Q: What is the target, and where does the binder sit?

A: It is a putative bacterial pre-16S rRNA nuclease. A 74-residue minibinder lays two helices against a mostly helical site bordered by a strand and loops.

Q: The target sequence is: MRIMAIDYGDARTGVAISDPTGLLAGYTTVIQSRKEGVVAEELARLAKEHSVDELVMGFPRNMDGTEGPRAELYRAFAARLEEVCGLKPVLWDERRTTVEAHGILHASGKRMKQHKKTVDAVAATLILEGYLTFRRRSGCE

The starting binder is: NNEEYERDKRYLKFILLEIPVLKIRIAVAYEKLKEAIKKGDDERAMINYLLILIYKKRIIHLAKEYEEIKKRMQ

Predicted complex (target, then binder):
């Protein structure tokens, strides 16, 4: 089973795809486009190329649990992606990132202007791995 | 009470399963980091460096929680 994680953003979209075992991030890339249609088509192409079975997409929530200001935009993009790709993305609550990871990623994004793609690729990887961990933890219940 | 004890038991089991996965992820990221350095690929090197930092901190956190829960259950 191959899972693709998506860190959707205005100018850049981070992508991480699991290896065949579903334990590791085997592939990462960043799509640079502000056009939703271009991003959705490229995600669909990557999903076909890597034989992806499931999509997971980061979903913005405030730390108090309320939806972030961009929640409707993300829902609309998820619907468009489903139309193009045929897979309905699981919406992953970004608050599930550990405090330690959030701090490292946030500080890196603010301080490393020339490494914005790095931050996006790591963010997508953390979404993927958080979802993989969630699935394994469900098996421990 | 039994519900708290059973919840703690399941979480300990999860920690024991998760730490080996994180160690594998560190090993893979370290090999990718070495390869990126050899190729002069600064972006790939930084990606893997950040991942290693994150995985190490997560292992430390889980190990601490494991010991705290074990003390609670004695």
């Amino acid at each position: 089973m191959r899972i693709m994680a998506i860190d959707y953003g205005d100018a850049r979209t981070g992508v991480a795809i699991s290896d065949p075992t579903g334990l590791l991030a085997g592939y990462t890339t960043v799509i640079q486009s502000r056009k939703e249609g271009v991003v959705a088509e490229e995600l669909a192409r990557l999903a076909k190329e890597h034989s992806v079975d499931e999509l997971v997409m980061g979903f913005p929530r405030n730390m108090d649990g309320t939806e972030g200001p961009r929640a409707e935009l993300y829902r609309a993009f998820a619907a468009r992606l489903e139309e193009v790709c045929g897979l309905k993305p699981v919406l992953w609550d970004e608050r599930r990132t550990t405090v330690e990871a959030h701090g490292i990623l946030h500080a890196s994004g603010k301080r490393m202007k020339q490494h914005k793609k790095t931050v996006d690729a790591v963010a997508a990887t953390l979404i993927l791995e958080g979802y993989l961990t969630f699935r394994r933890r469900s098996g421990c219940e | 009470n039994n519900e708290e004890y059973e919840r703690d038991k399941r979480y300990l089991k999860f920690i024991l399963l998760e730490i080996p996965v994180l160690k594998i992820r560190i090993a893979v990221a370290y090999e990718k980091l070495k390869e990126a350095i050899k190729k002069g690929d600064d972006e790939r090197a930084m990606i893997n460096y950040l991942l290693i930092l994150i995985y190490k901190k997560r292992i430390i956190h889980l190990a601490k929680e494991y010991e705290e829960i074990k003390k609670r259950m004695q």

How do they meet?

A: The binder's first helix spans the target's L23 to A25 loop and its helix around E129 to R137. The second lies against target T28, I104 and T118 to E129. All structures and binding changes here are computed predictions, not observations. Each mutant carries substitutions in the binder and is compared with the reference, the best design so far.

Q: Is it bad news for predicted binding to change V to W at position 21, V to F at 28, D to N at 42 and R to N at 44?

A: Yes, it's bad news. W21 adds contact with target L23, but binder R25 loses its hydrogen bond to that backbone, and N44 drops arginine's bonds to target T28.

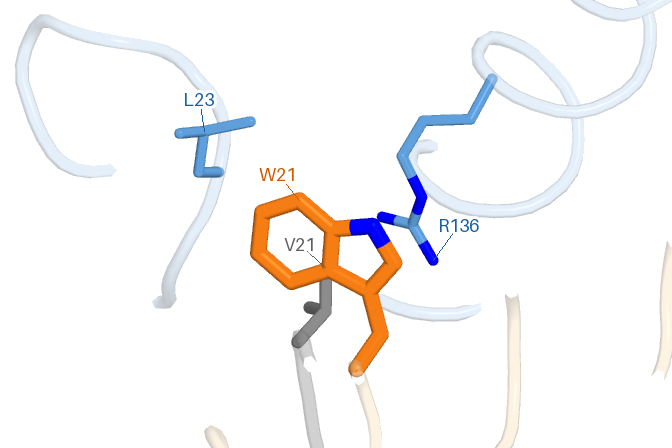
V to W at 21 near target L23 and R136, with the old side chain gray, the new orange and target residues blue. Throughout, dashed lines are the polar contacts of just the one model drawn; only those that persist from model to model count as bonds in the text.

Q: My colleague expects poorer binding with F to I at position 14, R to Y at 44, L to M at 50 and L to D at 51. Is that the prediction?

A: Yes, far poorer, with no reliable pose. L51 rests against target T125 in the reference, and burying a charge there may be costly.

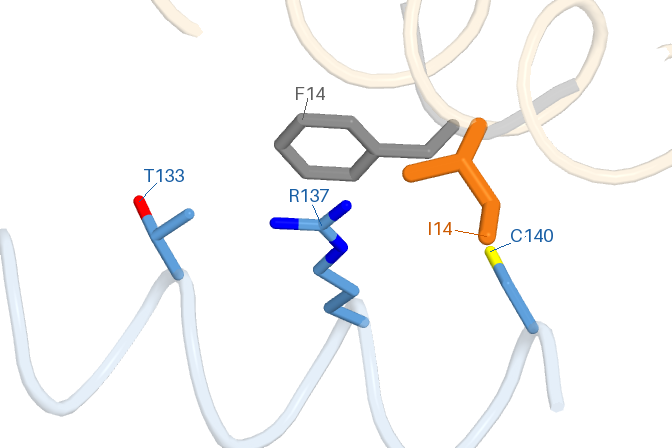
F to I at 14, overlaid on the reference pose, near target T133 and R137.

Q: Is modelled binding worse or better with I to F at position 24, K to W at 32, E to D at 43 and H to K at 61?

A: Better, and this becomes the reference. Where isoleucine only grazes the target, F24 covers its L23 and L24. That hydrophobic contact plausibly outweighs losing lysine's hydrogen bond to target A25. Positions 43 and 61 remain marginal.

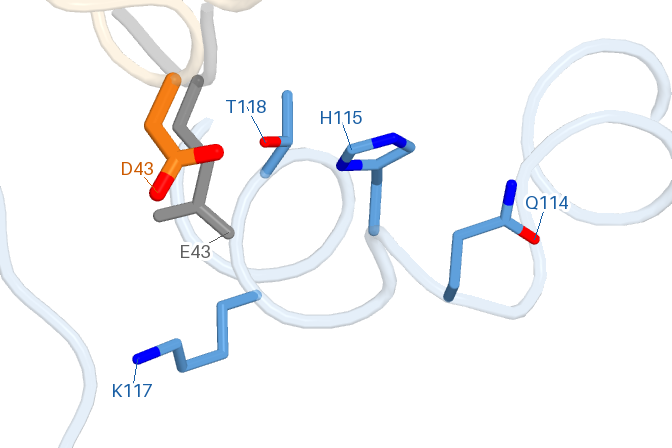
E to D at 43 near target H115 and T118.

Q: Does predicted binding suffer with Y to D at position 11, R to F at 25, D to N at 43 and I to L at 47?

A: Yes, badly, despite new polar links to target R137 and H115. F25 cannot keep arginine's salt bridge to target E129, and L47 shifts from target T118, A121 and V122 to T28, which loses its bonds to binder R44.

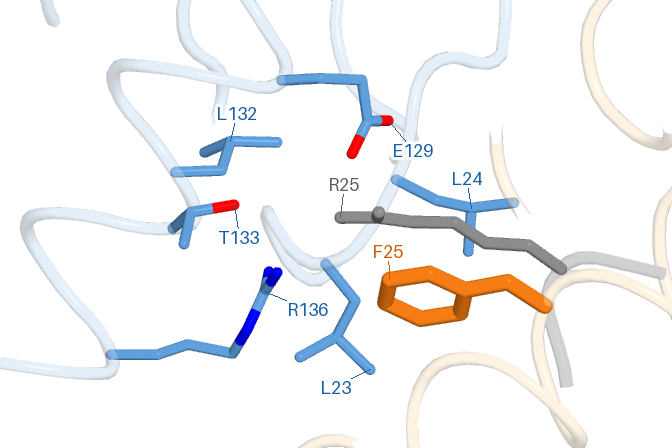
R to F at 25 near target L23, L24 and E129.

Q: Should we expect poorer binding from Y to R at position 11, E to Q at 18, D to A at 43 and L to F at 50?

A: Yes, much poorer. Neutral Q18 loses the salt bridge to target R136 and the hydrogen bond to T133. R11 leaves target R137, perhaps repelled, and F50 trades target V122 for I104, L105 and T118.

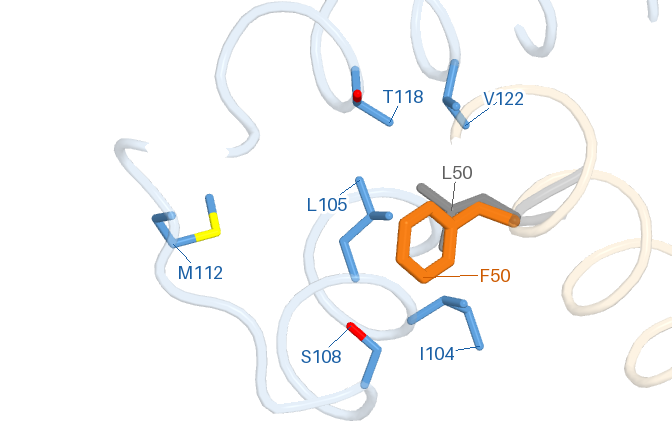
L to F at 50 near target I104, L105 and V122.

Q: Is computed binding worse or better with K to M at position 13, E to L at 18, V to W at 21 and Y to H at 55?

A: Far worse. L18 cannot make glutamate's polar links to target T133 and R136. W21 moves against target E129, which loses its hydrogen bond from position 55.

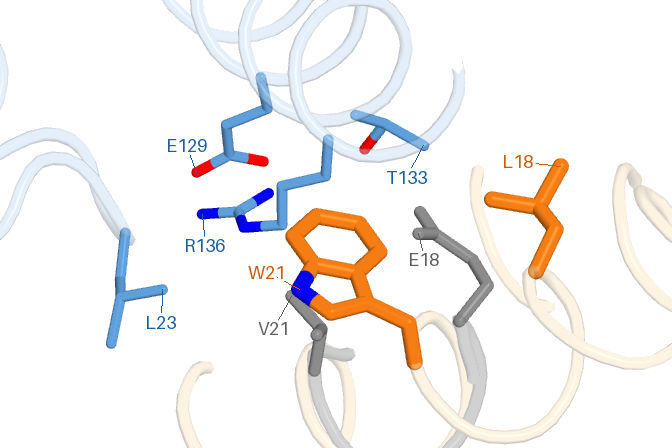
V to W at 21 and E to L at 18 near target E129, T133 and R136.

Q: Is it bad news to change F to W at position 14, W to M at 32, L to Y at 51 and I to F at 54?

A: Yes, predicted binding falls sharply, and the pose is uncertain. Reference L51 meets target T125, while I54 nestles among target A101, I104, L105 and L126. Rings may be too bulky there.

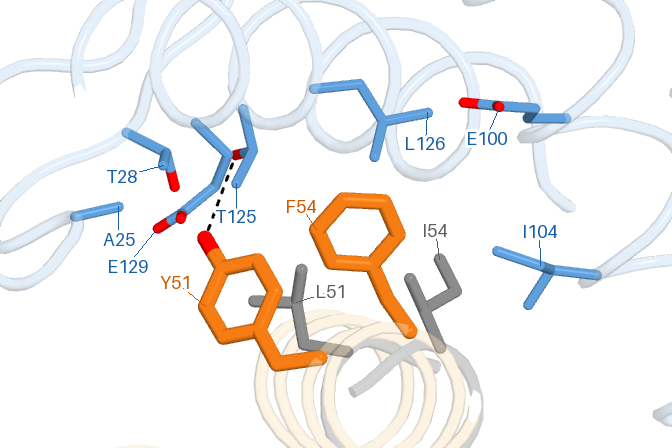
I to F at 54 and L to Y at 51 near target I104, T125 and L126.

Q: My colleague expects weaker binding with F to E at position 24, D to Y at 43, I to L at 47 and Y to M at 55. Do the predictions agree?

A: Yes, far weaker, without a dependable pose. Possible causes are placing a charge beside target L23 and L24 and removing the hydroxyl that bonds to target E129.

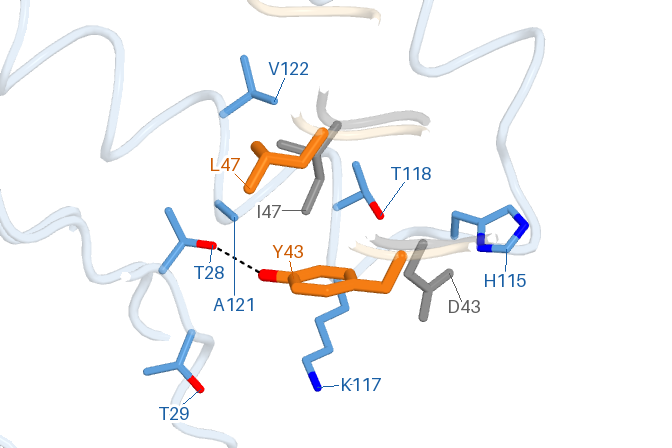
I to L at 47 and D to Y at 43 near target T118, A121 and V122.

Q: Is predicted binding worse or better with L to M at position 17, W to R at 32, R to E at 44 and K to A at 57?

A: Neither, so the reference stays. E44 loses the bonds to target T28, perhaps offset by R32 bonding to target A25's backbone and M17 meeting target C140.

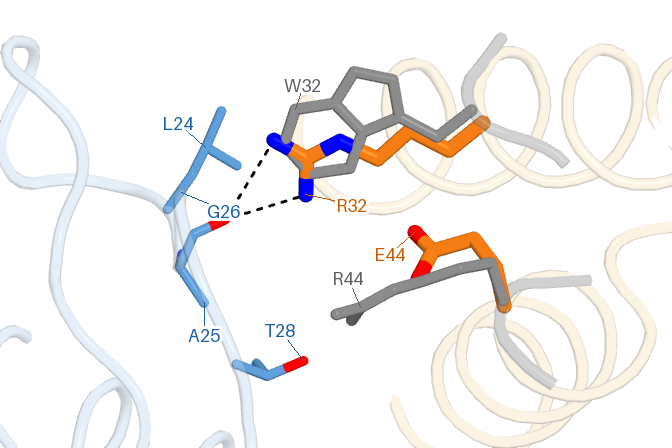
W to R at 32 and R to E at 44 near target A25 and T28.

Q: Is modelled binding hurt by D to E at position 43, L to P at 53, Y to H at 55 and K to S at 61?

A: No, nor helped, and nothing is kept. The longer E43 hydrogen-bonds to target H115 and T118, and H55 preserves the bond to target E129. Proline's helix strain might cancel a gain.

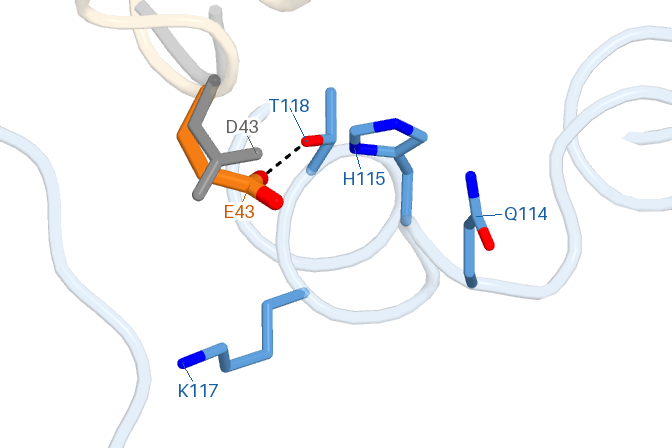
D to E at 43 near target H115 and T118.

Q: Is it true that predicted binding weakens with E to R at position 18, V to W at 21, R to F at 25 and K to R at 61?

A: Yes, greatly, and no convincing pose emerges. Removing the salt-bridge partners of both target R136 and E129 is a likely reason.

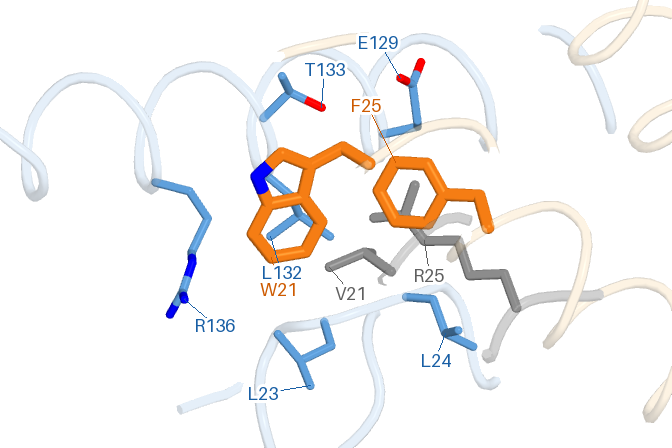
R to F at 25 and V to W at 21 near target E129 and R136.

Q: Is computed binding worse or better with F to H at position 24, R to E at 25, L to F at 50 and Y to F at 55?

A: Much worse. Target E129 now faces a like charge at binder position 25 and loses tyrosine's hydrogen bond. H24 also gives up most contact with the target's leucine pair.

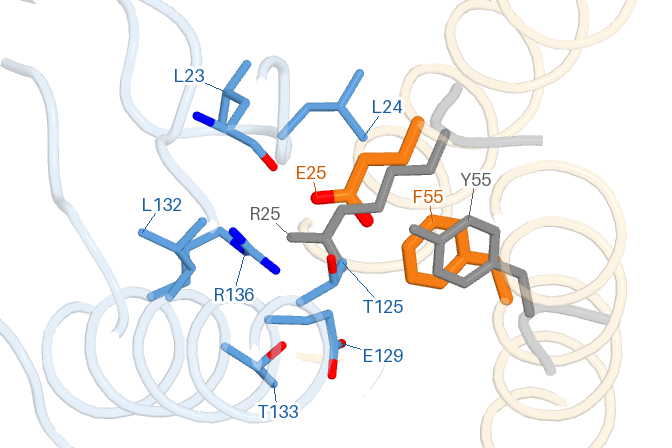
R to E at 25 and Y to F at 55 near target L23 and E129.

Q: Is it bad news for predicted binding to change W to R at position 32, D to H at 43, M to G at 46 and K to S at 61?

A: No, it's good news, and this becomes the reference. Three marginal positions gain hydrogen bonds: R32 to target A25's backbone, H43 to target T118 and S61 to target E100. H43 also leans on target K117. Together these apparently outweigh losing methionine's contacts with target M112 and T118.

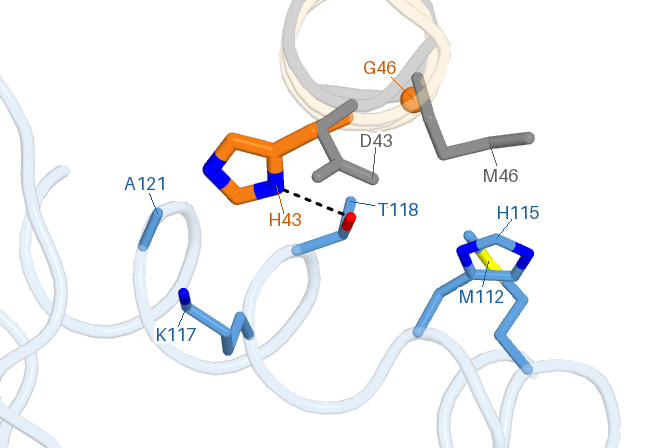
D to H at 43 and M to G at 46 near target M112, K117 and T118.

Q: Should we expect poorer binding from R to N at position 25, R to I at 32, L to Y at 50 and K to F at 57?

A: Yes, far poorer. N25 keeps the backbone bond to target L23 but not the salt bridge to E129. The bonds to target A25 and T28 also disappear.

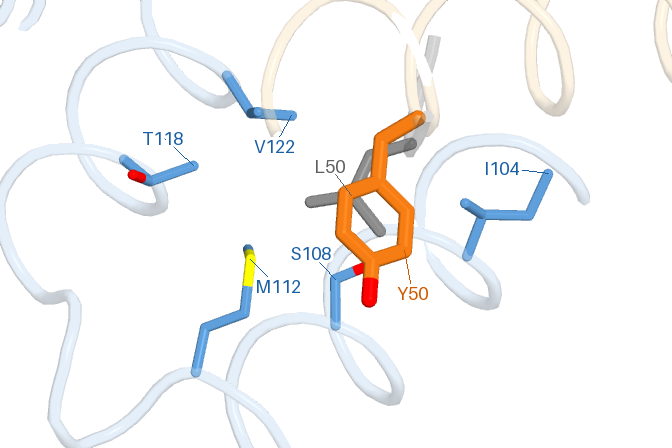
L to Y at 50 near target S108 and V122.

Q: Is modelled binding worse or better with R to Y at position 25, R to K at 44, L to F at 50 and K to R at 57?

A: Far worse. Y25 touches target E129 without pairing its charge, and F50 leaves target V122. K44, though still positive, loses the bonds to target T28.

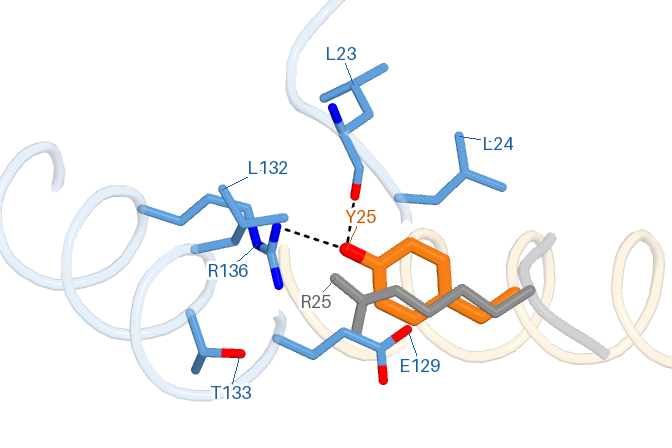
R to Y at 25 near target L23, L24 and E129.

Q: Does predicted binding suffer with R to I at position 10, L to P at 17, R to Y at 32 and Y to L at 55?

A: Yes, severely, with no trustworthy pose. Proline may distort the first helix, and L55 cannot replace tyrosine's hydrogen bond to target E129.

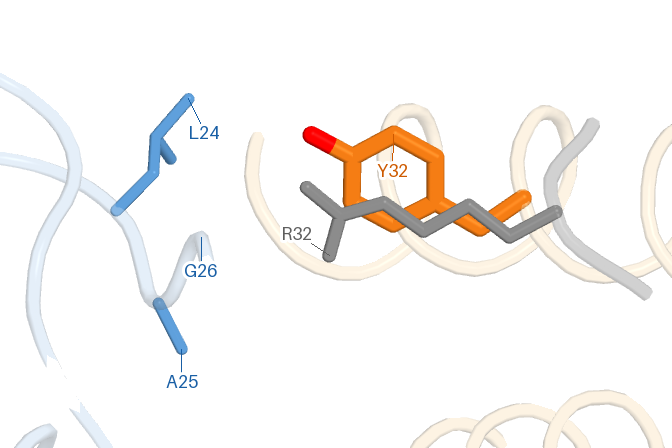
R to Y at 32 near target A25 and G26.

Q: My colleague expects weaker binding with V to I at position 21, R to E at 44, Y to W at 55 and K to A at 57. Is that so?

A: Yes, it is predicted to be weaker. I21 and W55 preserve their positions' contacts, but E44 loses target T28, A57 loses target I104, and binder F24 slips off target L23.

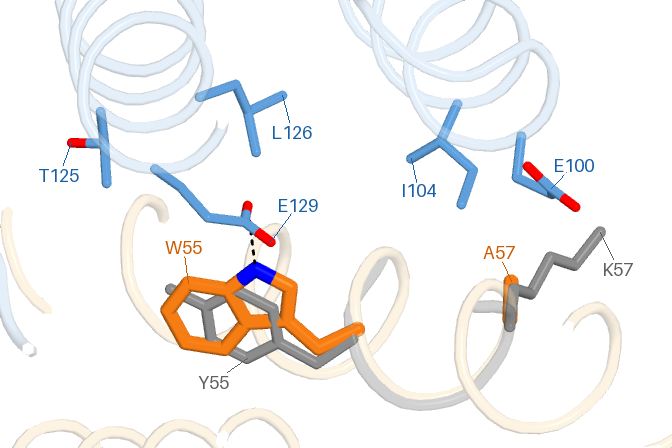
Y to W at 55 and K to A at 57 near target E100, I104 and E129.

Q: Is computed binding worse or better with R to Y at position 10, Y to E at 11, F to H at 24 and I to M at 47?

A: About the same, so the reference stands. E11 gains a salt bridge to target R137, and M47 adds target T28 to isoleucine's contacts, possibly balancing H24's retreat from the target's leucines.

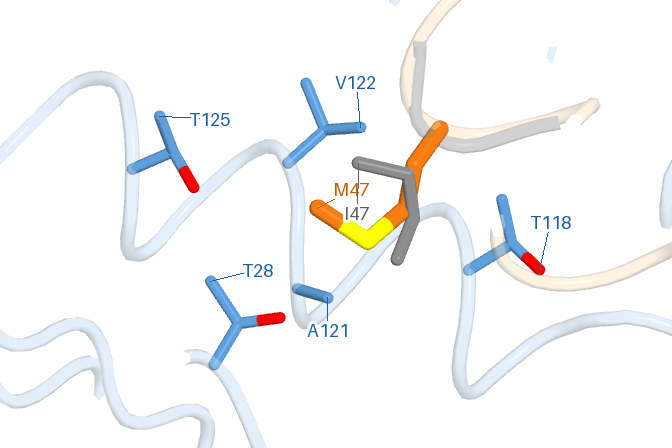
I to M at 47 near target T28, A121 and V122.

Q: Is it bad news to change R to N at position 10, V to A at 21, L to I at 50 and L to R at 51?

A: Yes, predicted binding is far worse, and the pose is too uncertain for contacts to explain why. A long, charged side chain may not fit leucine's place against target T125.

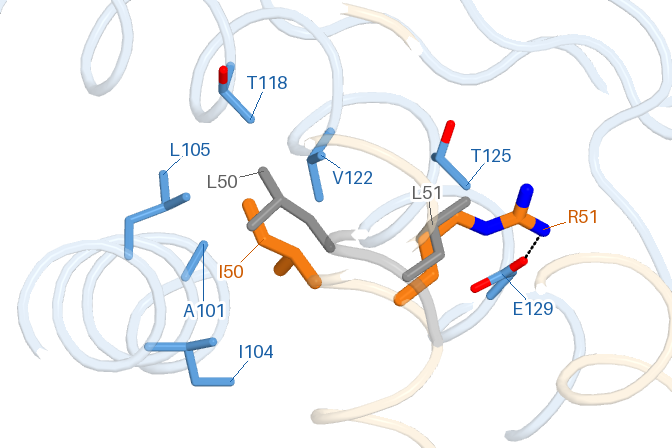
L to I at 50 and L to R at 51 near target V122 and T125.

Q: Which design comes out best?

A: The current reference, predicted to bind far better than the start: NNEEYERDKRYLKFILLEIPVLKFRIAVAYERLKEAIKKGDDHRAGINYLLILIYKKRIISLAKEYEEIKKRMQ

It carries I to F at position 24, K to R at 32, E to H at 43, M to G at 46 and H to S at 61.

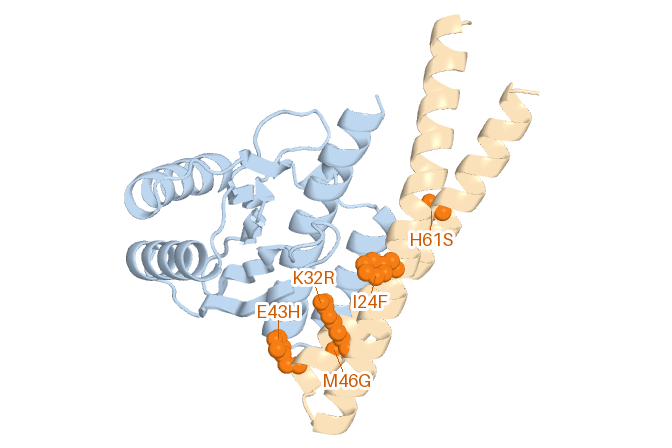
The final complex, with the target pale blue, the binder pale orange and side chains that differ from the start as orange spheres.

Q: What does this target want from a binder?

A: Substitutions come in groups, so individual roles are inferred. The predictions favor matched charges: binder R25 against target E129, and E18 against target R136. Every mutant replacing either fares far worse. Position 55 seems to need a hydrogen-bond donor for target E129, such as tyrosine.

They also favor phenylalanine at 24 over the target's leucine pair, and aliphatic side chains at 47, 50, 51 and 54 against the target's helices. Around these, hydrogen bonds from binder R32, H43 and S61 appear useful, as do those from R44, though their loss can be tolerated. Avoid charge at 51, aromatic rings at 50, and anything that leaves target E129 or R136 unpaired.